The target is the RapGH repressor from Eubacteriales, possibly a single domain of it: MDDATLAVVIGDNIRKYRERANLTQGQLAEQAGVGTAFISRVERGEKMMKLKTLYAIADALQVGFDALVYQEHHNVSSQNIIKMLSNKSPEFISGVEQLVRVCIDQFDKEDL

The starting binder is an antibody Fv, with each chain numbered sequentially: VH: EVQLVESGGGLIQPGGSLRLSCAASGLDFRYSNFSWVRQAPGKGLEWVSVIWHNGNTDYADSVKGRFTISRDNSKNTLYLQMNSLRAEDTAVYYCARSLYHDFSWGQGTLVTVSS VL: DIQMTQSPSSLSASVGDRVTITCQASQDIDDSVNWYQQKPGKAPKLLIYDASKLHTGVPSRFSGSGSGTDFTFTISSLQPEDIATYYCQQIGDERWTFGQGTRLEIK

Here is the predicted structure of the unmutated complex.
């Protein structure tokens, strides 16, 4: 993946999650500590950013880096699960992990 | 190298229609955003329209409702359909591609709207 | 829309002179400005991007500065081949706007 393609992928994801959060570009810019023009150019795939800035945007959008960096097909549902867990105790999360392991054992062979 | 080549300009009467084309090469068309920019004779540069890689579009107020930008990713070609042409649409029309550290322009195609 | 006010509209200078052209944006656009050179019958040529970065192959006598709303383009030592019209362009949103242009002539 070349730099131009990566810039477009990241920009598309930032726009997607910003719109889902009902934020304007100016509101996201304010939360991330950057200018509105910067967000606009990033979303258009016309600006690359430093890792620190990407972290600030991901934090403002309440998503992980993988949500912004990958062209991911499968997982609105995975993102919803991550959101459901975001305020839970380590003990709760460990319990969920155990349940997921059981589900993997039951559903792994559904792969054709 | 990136090349953008416009075509379809010519002489047309007011109220007529033209379709401009911009053939692109040397780039990944699927991940490119394109704009049309025009320049009336002896005048400055005026942005006309943009089409994003995802197909989203926007237009200058002076052309909204009359011009339609489109793209054909299978032919690496950008289009501008111009309807209800007016004398003030007379200009050289450039296609342009923006990227995060480079901007590419075609050589332009002349549209003349005159009785 | 973001307006770009470019000055002067025309300028005459001698070879070797320092030339300065300015643009003012109607709102803060951080470094989102390009500078172009255009010769008659030709497409605009990118000289400076992101307000201050020299495009590949552009001579070092060309430079740009500014951020926010006030931007400056400079030719440090004017050469005969620099006769052209110069434009600033804001790229802070998708609805690009250009300065009105500065026609540069050599005495």
């Amino acid at each position: 993946m070349d730099d131009a393609t990566l810039a477009v992928v990241i920009g598309d994801n930032i726009r997607k999650y910003r719109e889902r959060a009902n934020l304007t570009q100016g509101q996201l810019a304010e939360q991330a500590g950057v200018g509105t023009a910067f967000i606009s150019r990033v979303e258009r795939g016309e600006k690359m950013m430093k890792l620190k800035t990407l972290y600030a945007i991901a934090d403002a959008l309440q998503v992980g880096f993988d949500a912004l960096v990958y062209q991911e097909h499968h997982n609105v549902s995975s993102q919803n699960i991550i959101k459901m867990l975001s305020n839970k105790s380590p003990e709760f999360i460990s319990g969920v992990e155990q349940l997921v392991r059981v589900c993997i054992d039951q559903f792994d062979k559904e792969d054709l | 190298e990136v090349q953008l080549v416009e075509s379809g300009g010519g002489l047309i009467q007011p109220g007529g229609s033209l379709r401009l084309s911009c053939a692109a090469s040397g780039l990944d068309f699927r991940y490119s955003n394109f704009s049309w920019v025009r320049q009336a004779p002896g005048k400055g540069l005026e942005w006309v329209s943009v089409i994003w890689h995802n197909g989203n579009t926007d237009y200058a107020d002076s052309v909204k409702g009359r011009f339609t930008i489109s793209r054909d990713n299978s032919k690496n070609t950008l289009y501008l359909q111009m309807n209800s042409l007016r004398a003030e649409d007379t200009a050289v029309y450039y296609c342009a591609r923006s990227l995060y550290h480079d901007f590419s322009w075609g050589q332009g195609t002349l549209v003349t709207v005159s009785s | 829309d973001i307006q770009m006010t470019q000055s002067p509209s025309s300028l005459s200078a001698s070879v070797g002179d320092r030339v300065t052209i300015t643009c003012q944006a109607s709102q803060d656009i951080d470094d989102s400005v390009n500078w172009y050179q255009q010769k008659p019958g030709k497409a605009p040529k990118l000289l400076i991007y992101d307000a201050s970065k020299l495009h590949t192959g552009v001579p070092s006598r060309f430079s740009g500065s500014g951020s926010g709303t006030d931007f400056t383009f400079t030719i440090s030592s004017l050469q005969p081949e620099d006769i052209a019209t110069y434009y600033c362009q804001q790229i802070g949103d998708e609805r690009w706007t250009f300065g009105q242009g500065t026609r540069l002539e050599i005495k």

The site includes a helical stretch of the target running from Asp3 to Arg15, a second from Ala37 to Arg44, and the loop from Gly45 to Met48. The heavy chain covers the first stretch, the light chain faces the second, and both reach the loop. All structures and binding effects here are computed rather than measured, and may be mistaken.

Round 1 tries light-chain D93S, where Asp93 only grazes the target's Ser40 and Arg44. The swap is predicted to leave binding about the same. Serine is equally peripheral, and although light-chain Gly92 loses its backbone hydrogen bond to Ser40, that seems to matter little. The starting design remains the current lead.

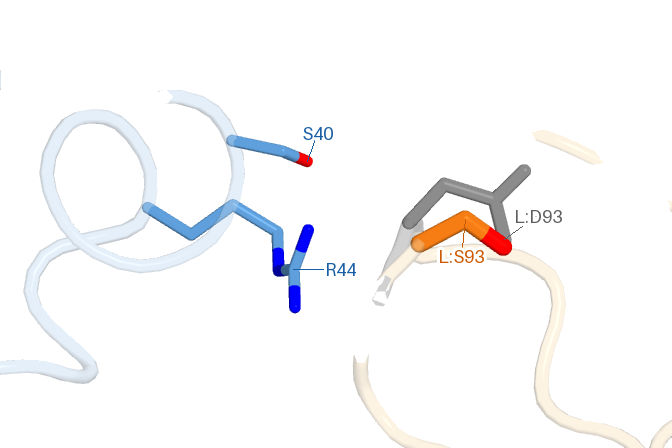
Light-chain D93S beside Ser40 and Arg44, with the old side chain gray, the new one orange and target residues blue. Each close-up shows one of several predicted models, with close polar atoms joined by dashes; the description keeps to bonds found in a majority of the models.

Round 2 makes light-chain I91F. Ile91 packs against the target's Arg41 and hydrogen-bonds through its backbone to Arg44. This is predicted to weaken binding and is dropped. Phenylalanine keeps both contacts, and light-chain Ser32 gains a hydrogen bond to Arg41. However, light-chain Asp30 loses its bond to the Phe38 backbone and heavy-chain Tyr100 its packing on Glu46, suggesting that the ring disturbs the surrounding fit.

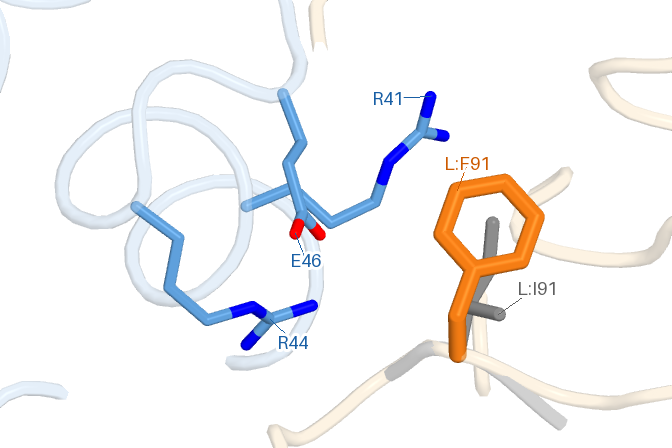
Light-chain I91F with the target's Arg41, Arg44 and Glu46.

In round 3, light-chain D50R replaces an aspartate that forms salt bridges with the target's Arg41 and Lys47. The swap is predicted to impair binding severely and is discarded. No reliable pose emerges, probably because a positive side chain now faces two positive partners.

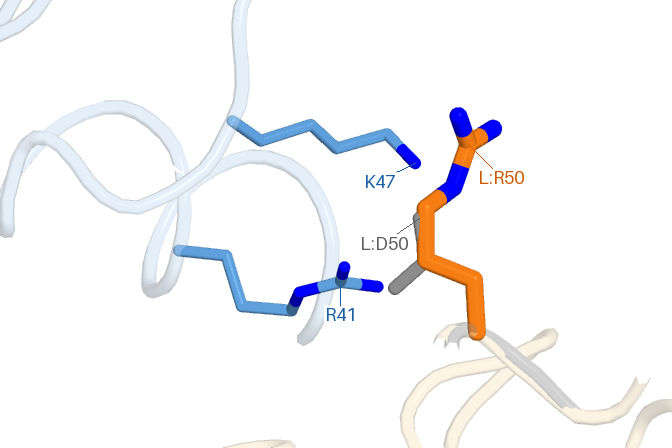
Light-chain D50R with the target's Arg41 and Lys47.

Round 4 tests heavy-chain H101N, at a histidine with no stable target contact. Predicted binding is essentially unchanged. Asparagine makes no lasting contact either, and the current lead stands.

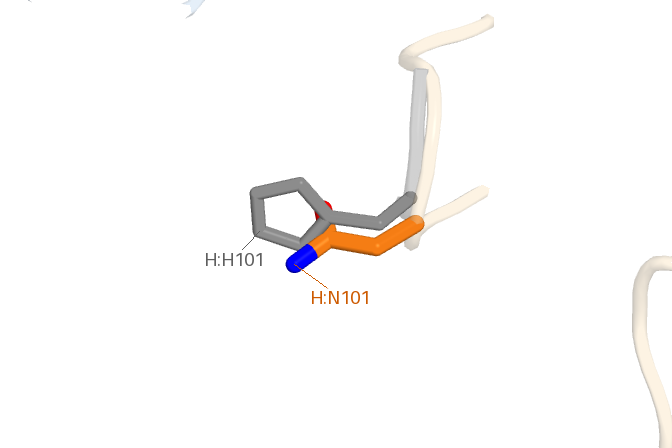
Heavy-chain H101N, with no target residue near enough to draw.

Round 5 brings heavy-chain Y31L, where tyrosine rests against the target's Thr5 and Val8. The swap is predicted to strengthen binding and gives a new lead. Leucine touches the same pair, while heavy-chain Tyr100 trades its packing on Glu46 for a backbone hydrogen bond with Gly45. A smaller aliphatic side chain may sit more comfortably on this helix face.

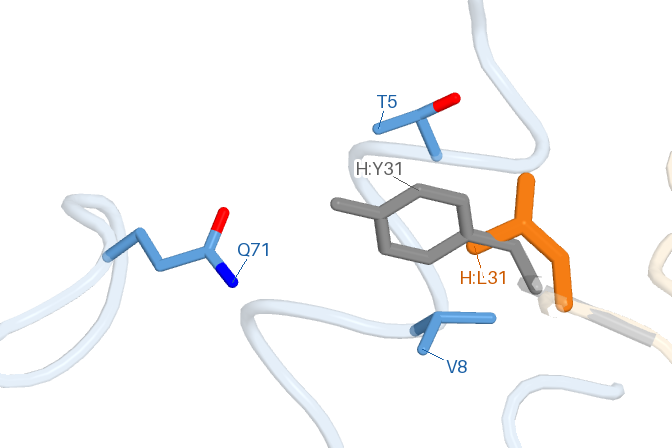
Heavy-chain Y31L with the target's Thr5, Val8 and Gln71.

Round 6 pairs heavy-chain T57I with light-chain S32N. Thr57 has no regular partner, and Ser32 just brushes the target's Ala37 and Arg41. Binding is predicted to hold level, so neither is kept. Ile57 stays out of contact, while Asn32 packs on Arg41 and hydrogen-bonds to it and Lys47. Light-chain Asp50 loses its salt bridge to Lys47, so gains and losses may cancel.

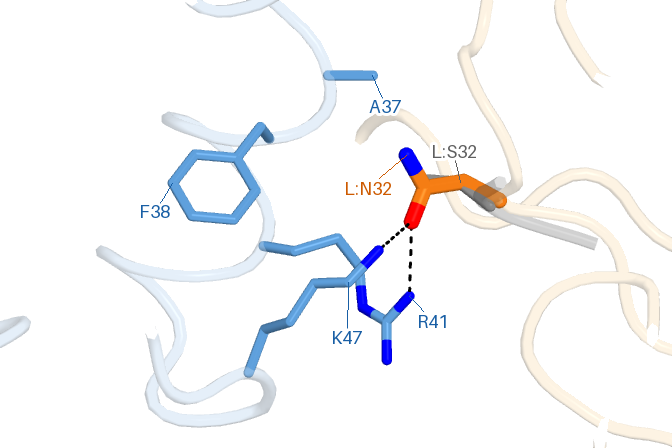
Light-chain S32N with the target's Ala37, Phe38, Arg41 and Lys47.

Round 7 combines heavy-chain L31Y/N33Q/S98R. Leu31 lies against the target's Thr5 and Val8, Asn33 hydrogen-bonds to the Arg44 backbone, and Ser98 to Glu46. The set is predicted to diminish binding sharply and is rejected. Tyr31 keeps the packing, Gln33 switches to Glu46, and Arg98 forms a salt bridge with Glu46 but sits near Arg41. Repulsion there, the lost backbone bond and the return of tyrosine could all contribute.

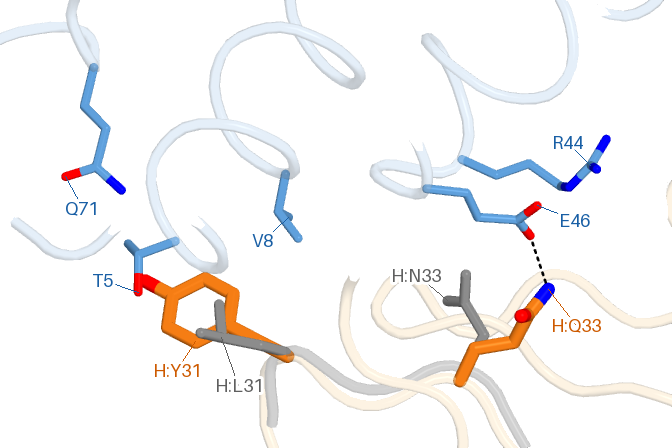
Heavy-chain L31Y/N33Q with the target's Thr5, Val8, Arg44, Glu46 and Gln71.

Round 8 joins heavy-chain S98T to light-chain D93S. Ser98 hydrogen-bonds to the target's Glu46, and Asp93 skims Ser40 and Arg44. Together they are predicted to boost binding, and both enter the current lead. Thr98 packs on Glu46 in place of the hydrogen bond, and heavy-chain Tyr100 returns to Glu46, releasing Gly45. Ser93 remains marginal and made little difference alone in round 1, so threonine's extra methyl group is the likelier cause.

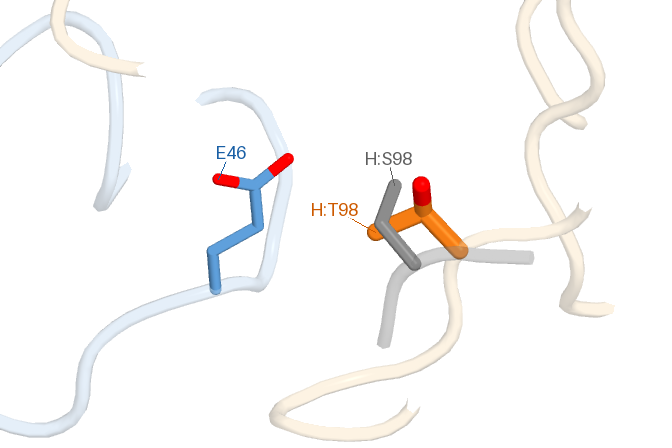
Heavy-chain S98T with the target's Glu46.

In round 9, heavy-chain L99W accompanies light-chain E94M. Leu99 packs against the target's Ala4, while Glu94 hardly reaches Ser40 and Arg44. No clear change in binding is predicted, and the pair is left behind. Trp99 still covers Ala4 and Met94 stays at the fringe, but heavy-chain Leu31 loses Thr5 and Val8. The added bulk apparently brings no net benefit.

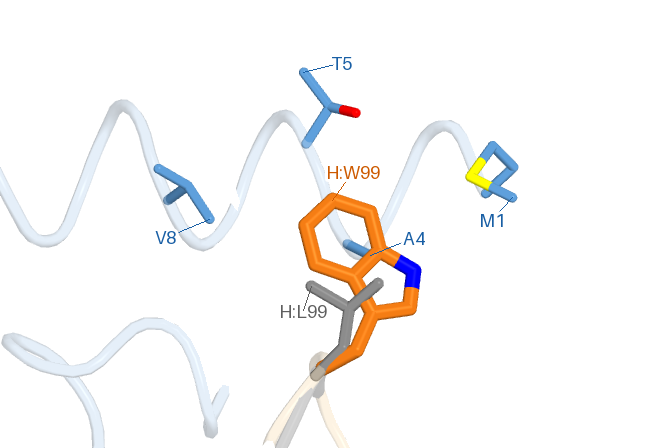
Heavy-chain L99W with the target's Met1, Ala4, Thr5 and Val8.

Round 10 introduces heavy-chain W52F/N56R and light-chain E94D. Trp52 lies across the target's Arg15, Glu43 and Arg44, Asn56 grazes Arg15, and Glu94 grazes Ser40 and Arg44. The trio is predicted to improve binding and becomes the current lead. Phe52 touches only Arg44, and Arg56 packs on Arg15 despite their like charges. Asp94 forms a salt bridge with Arg44, which also gains a hydrogen bond from the light-chain Ser93 backbone. A better fit around Arg44 is a plausible explanation, though no swap can be credited alone.

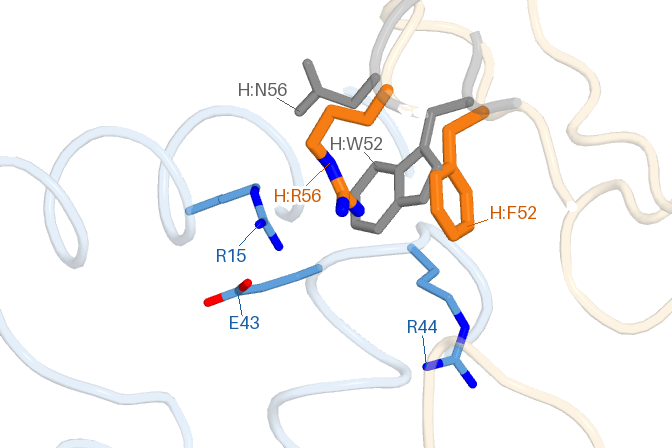
Heavy-chain W52F/N56R with the target's Arg15, Glu43 and Arg44.

Round 11 makes heavy-chain R56K and light-chain D31P/D94S. Arg56 rests on the target's Arg15, Asp31 forms salt bridges with Arg41 and Lys47, and Asp94 with Arg44. These swaps are predicted to weaken binding greatly and are dropped. Lys56 has no steady partner, Pro31 scarcely reaches Lys47, and Ser94 merely packs on Arg44. Stripping two carboxylates from such a basic surface probably explains much of the loss.

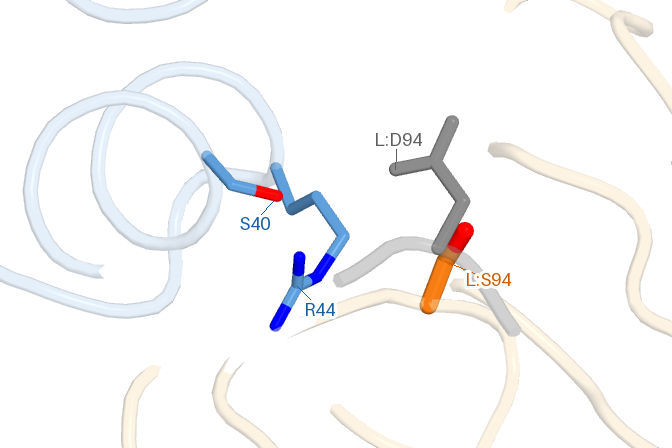
Light-chain D94S with the target's Ser40 and Arg44.

Round 12 tries heavy-chain N33R/T98W with light-chain D31N. Asn33 hydrogen-bonds to the target's Arg44 backbone, Thr98 packs on Glu46, and Asp31 pairs with Arg41 and Lys47. The combination is predicted to impair binding, so the current lead stays. Arg33 forms a salt bridge with Glu46 but approaches Arg44, and Trp98 still touches Glu46. Asn31 keeps only a hydrogen bond to Lys47, which also loses its salt bridge with light-chain Asp50. Poorer charge matching is the likely cost.

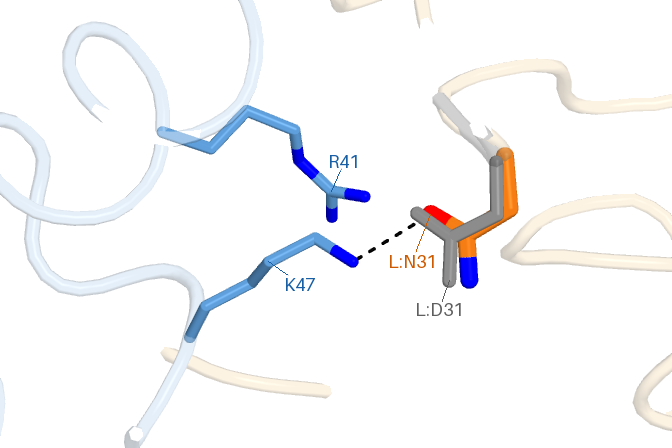
Light-chain D31N with the target's Arg41 and Lys47.

Round 13 couples heavy-chain L99P with light-chain S93E. Leu99 covers the target's Ala4, and the Ser93 backbone hydrogen-bonds to Arg44. A steep loss of binding is predicted, and both are discarded. Pro99 makes no stable contact, and Glu93 gives up the bond. Since an acid at position 93 was tolerated earlier, proline is the stronger suspect, as it may also distort the CDR-H3 loop.

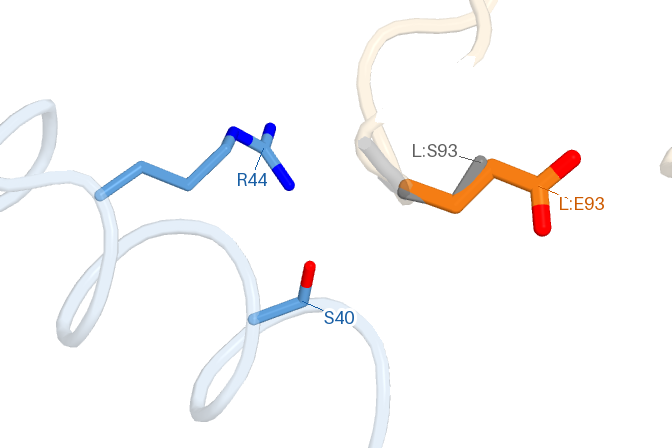
Light-chain S93E with the target's Ser40 and Arg44.

Round 14 restores three starting residues through heavy-chain L31Y/F52W and light-chain D94E. Leu31 now touches the target's Thr5, Phe52 packs on Arg44, and Asp94 forms a salt bridge with it. The reversal is predicted to diminish binding greatly and is rejected. Tyr31 adds contacts with Val8 and Gln71, Trp52 stays on Arg44, and Glu94 shifts its salt bridge to Arg15. Heavy-chain Tyr100 loses its packing on Ala4 and Ala7, so the larger residues may gain local contacts at the expense of overall fit.

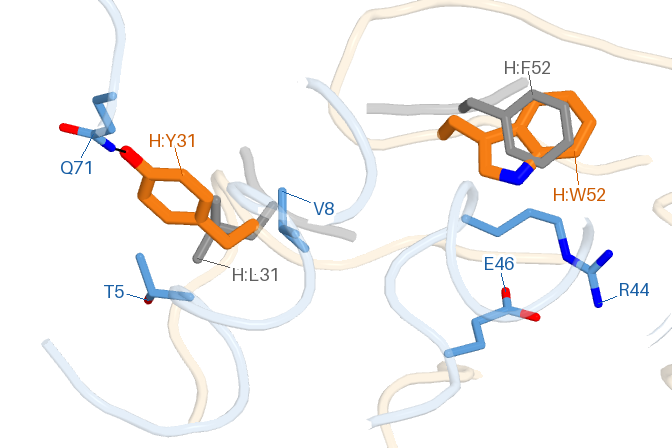
Heavy-chain L31Y/F52W with the target's Thr5, Val8, Arg44, Glu46 and Gln71.

Round 15 makes heavy-chain D28N and light-chain H55Q, at residues that do not consistently touch the target. Predicted binding stays much the same, and neither is kept. Both replacements also remain out of contact.

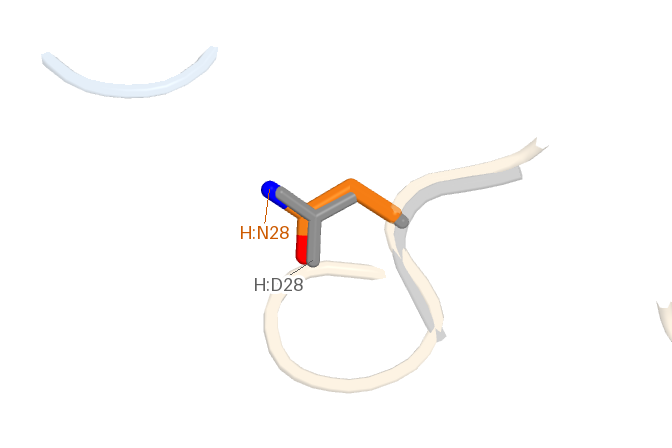
Heavy-chain D28N, with no target residue close enough to show.

Round 16 revisits heavy-chain H101N, with His101 still lacking a target partner. The swap is again predicted to leave binding unchanged and is set aside. Asparagine finds no partner in this background either.

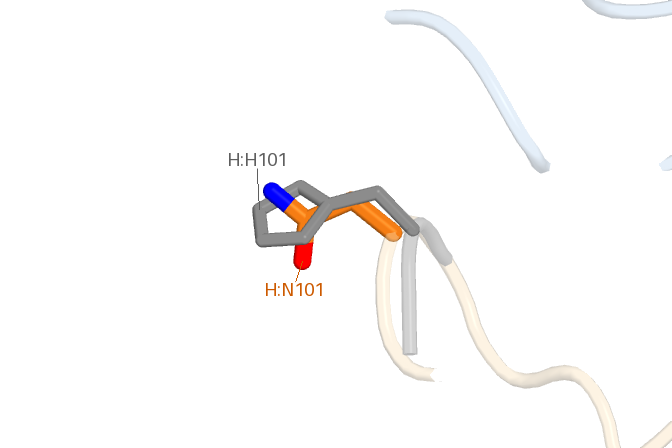
Heavy-chain H101N, with no target residue within drawing range.

The best design is therefore that of round 10, carrying heavy-chain Y31L/W52F/N56R/S98T and light-chain D93S/E94D. Its interface is modelled with confidence, and it is predicted to bind far better than the start.

Its sequence is: VH: EVQLVESGGGLIQPGGSLRLSCAASGLDFRLSNFSWVRQAPGKGLEWVSVIFHNGRTDYADSVKGRFTISRDNSKNTLYLQMNSLRAEDTAVYYCARTLYHDFSWGQGTLVTVSS VL: DIQMTQSPSSLSASVGDRVTITCQASQDIDDSVNWYQQKPGKAPKLLIYDASKLHTGVPSRFSGSGSGTDFTFTISSLQPEDIATYYCQQIGSDRWTFGQGTRLEIK

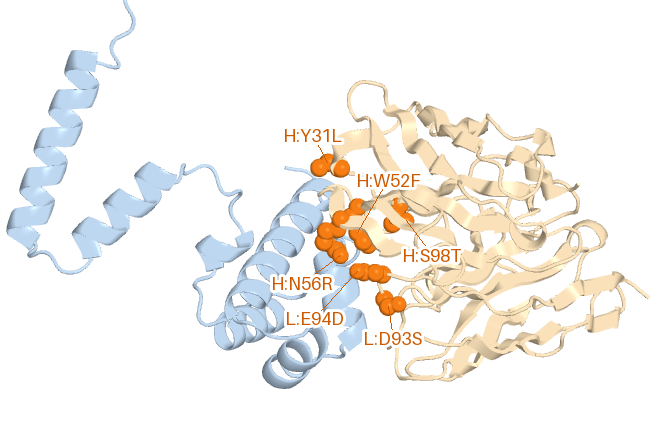
The final complex, with the target pale blue, the binder pale orange and side chains that differ from the start as orange spheres.

For this target, the predictions favor acidic side chains facing the basic patch: light-chain Asp31 and Asp50 against Arg41 and Lys47, and light-chain Asp94 against Arg44. They favor moderate bulk for packing, with heavy-chain Leu31 on Thr5, Phe52 on Arg44, Thr98 on Glu46 and Leu99 on Ala4, and light-chain Ile91 on Arg41. Heavy-chain Asn33 bonds to the Arg44 backbone. Heavy-chain His53, bonded to Asp12, and Tyr100, spanning the first helix and the loop, also carry the interface, though neither was varied.

The predictions argue against arginine at light-chain position 50 and phenylalanine at 91. Less certainly, since these came in combinations, they disfavor new positive charges near Arg41 or Arg44, loss of the paired aspartates, and proline at contact positions. Like charges are not always prohibitive, as heavy-chain Arg56 beside Arg15 suggests, and swaps at positions that never touch the target offer no predicted gain.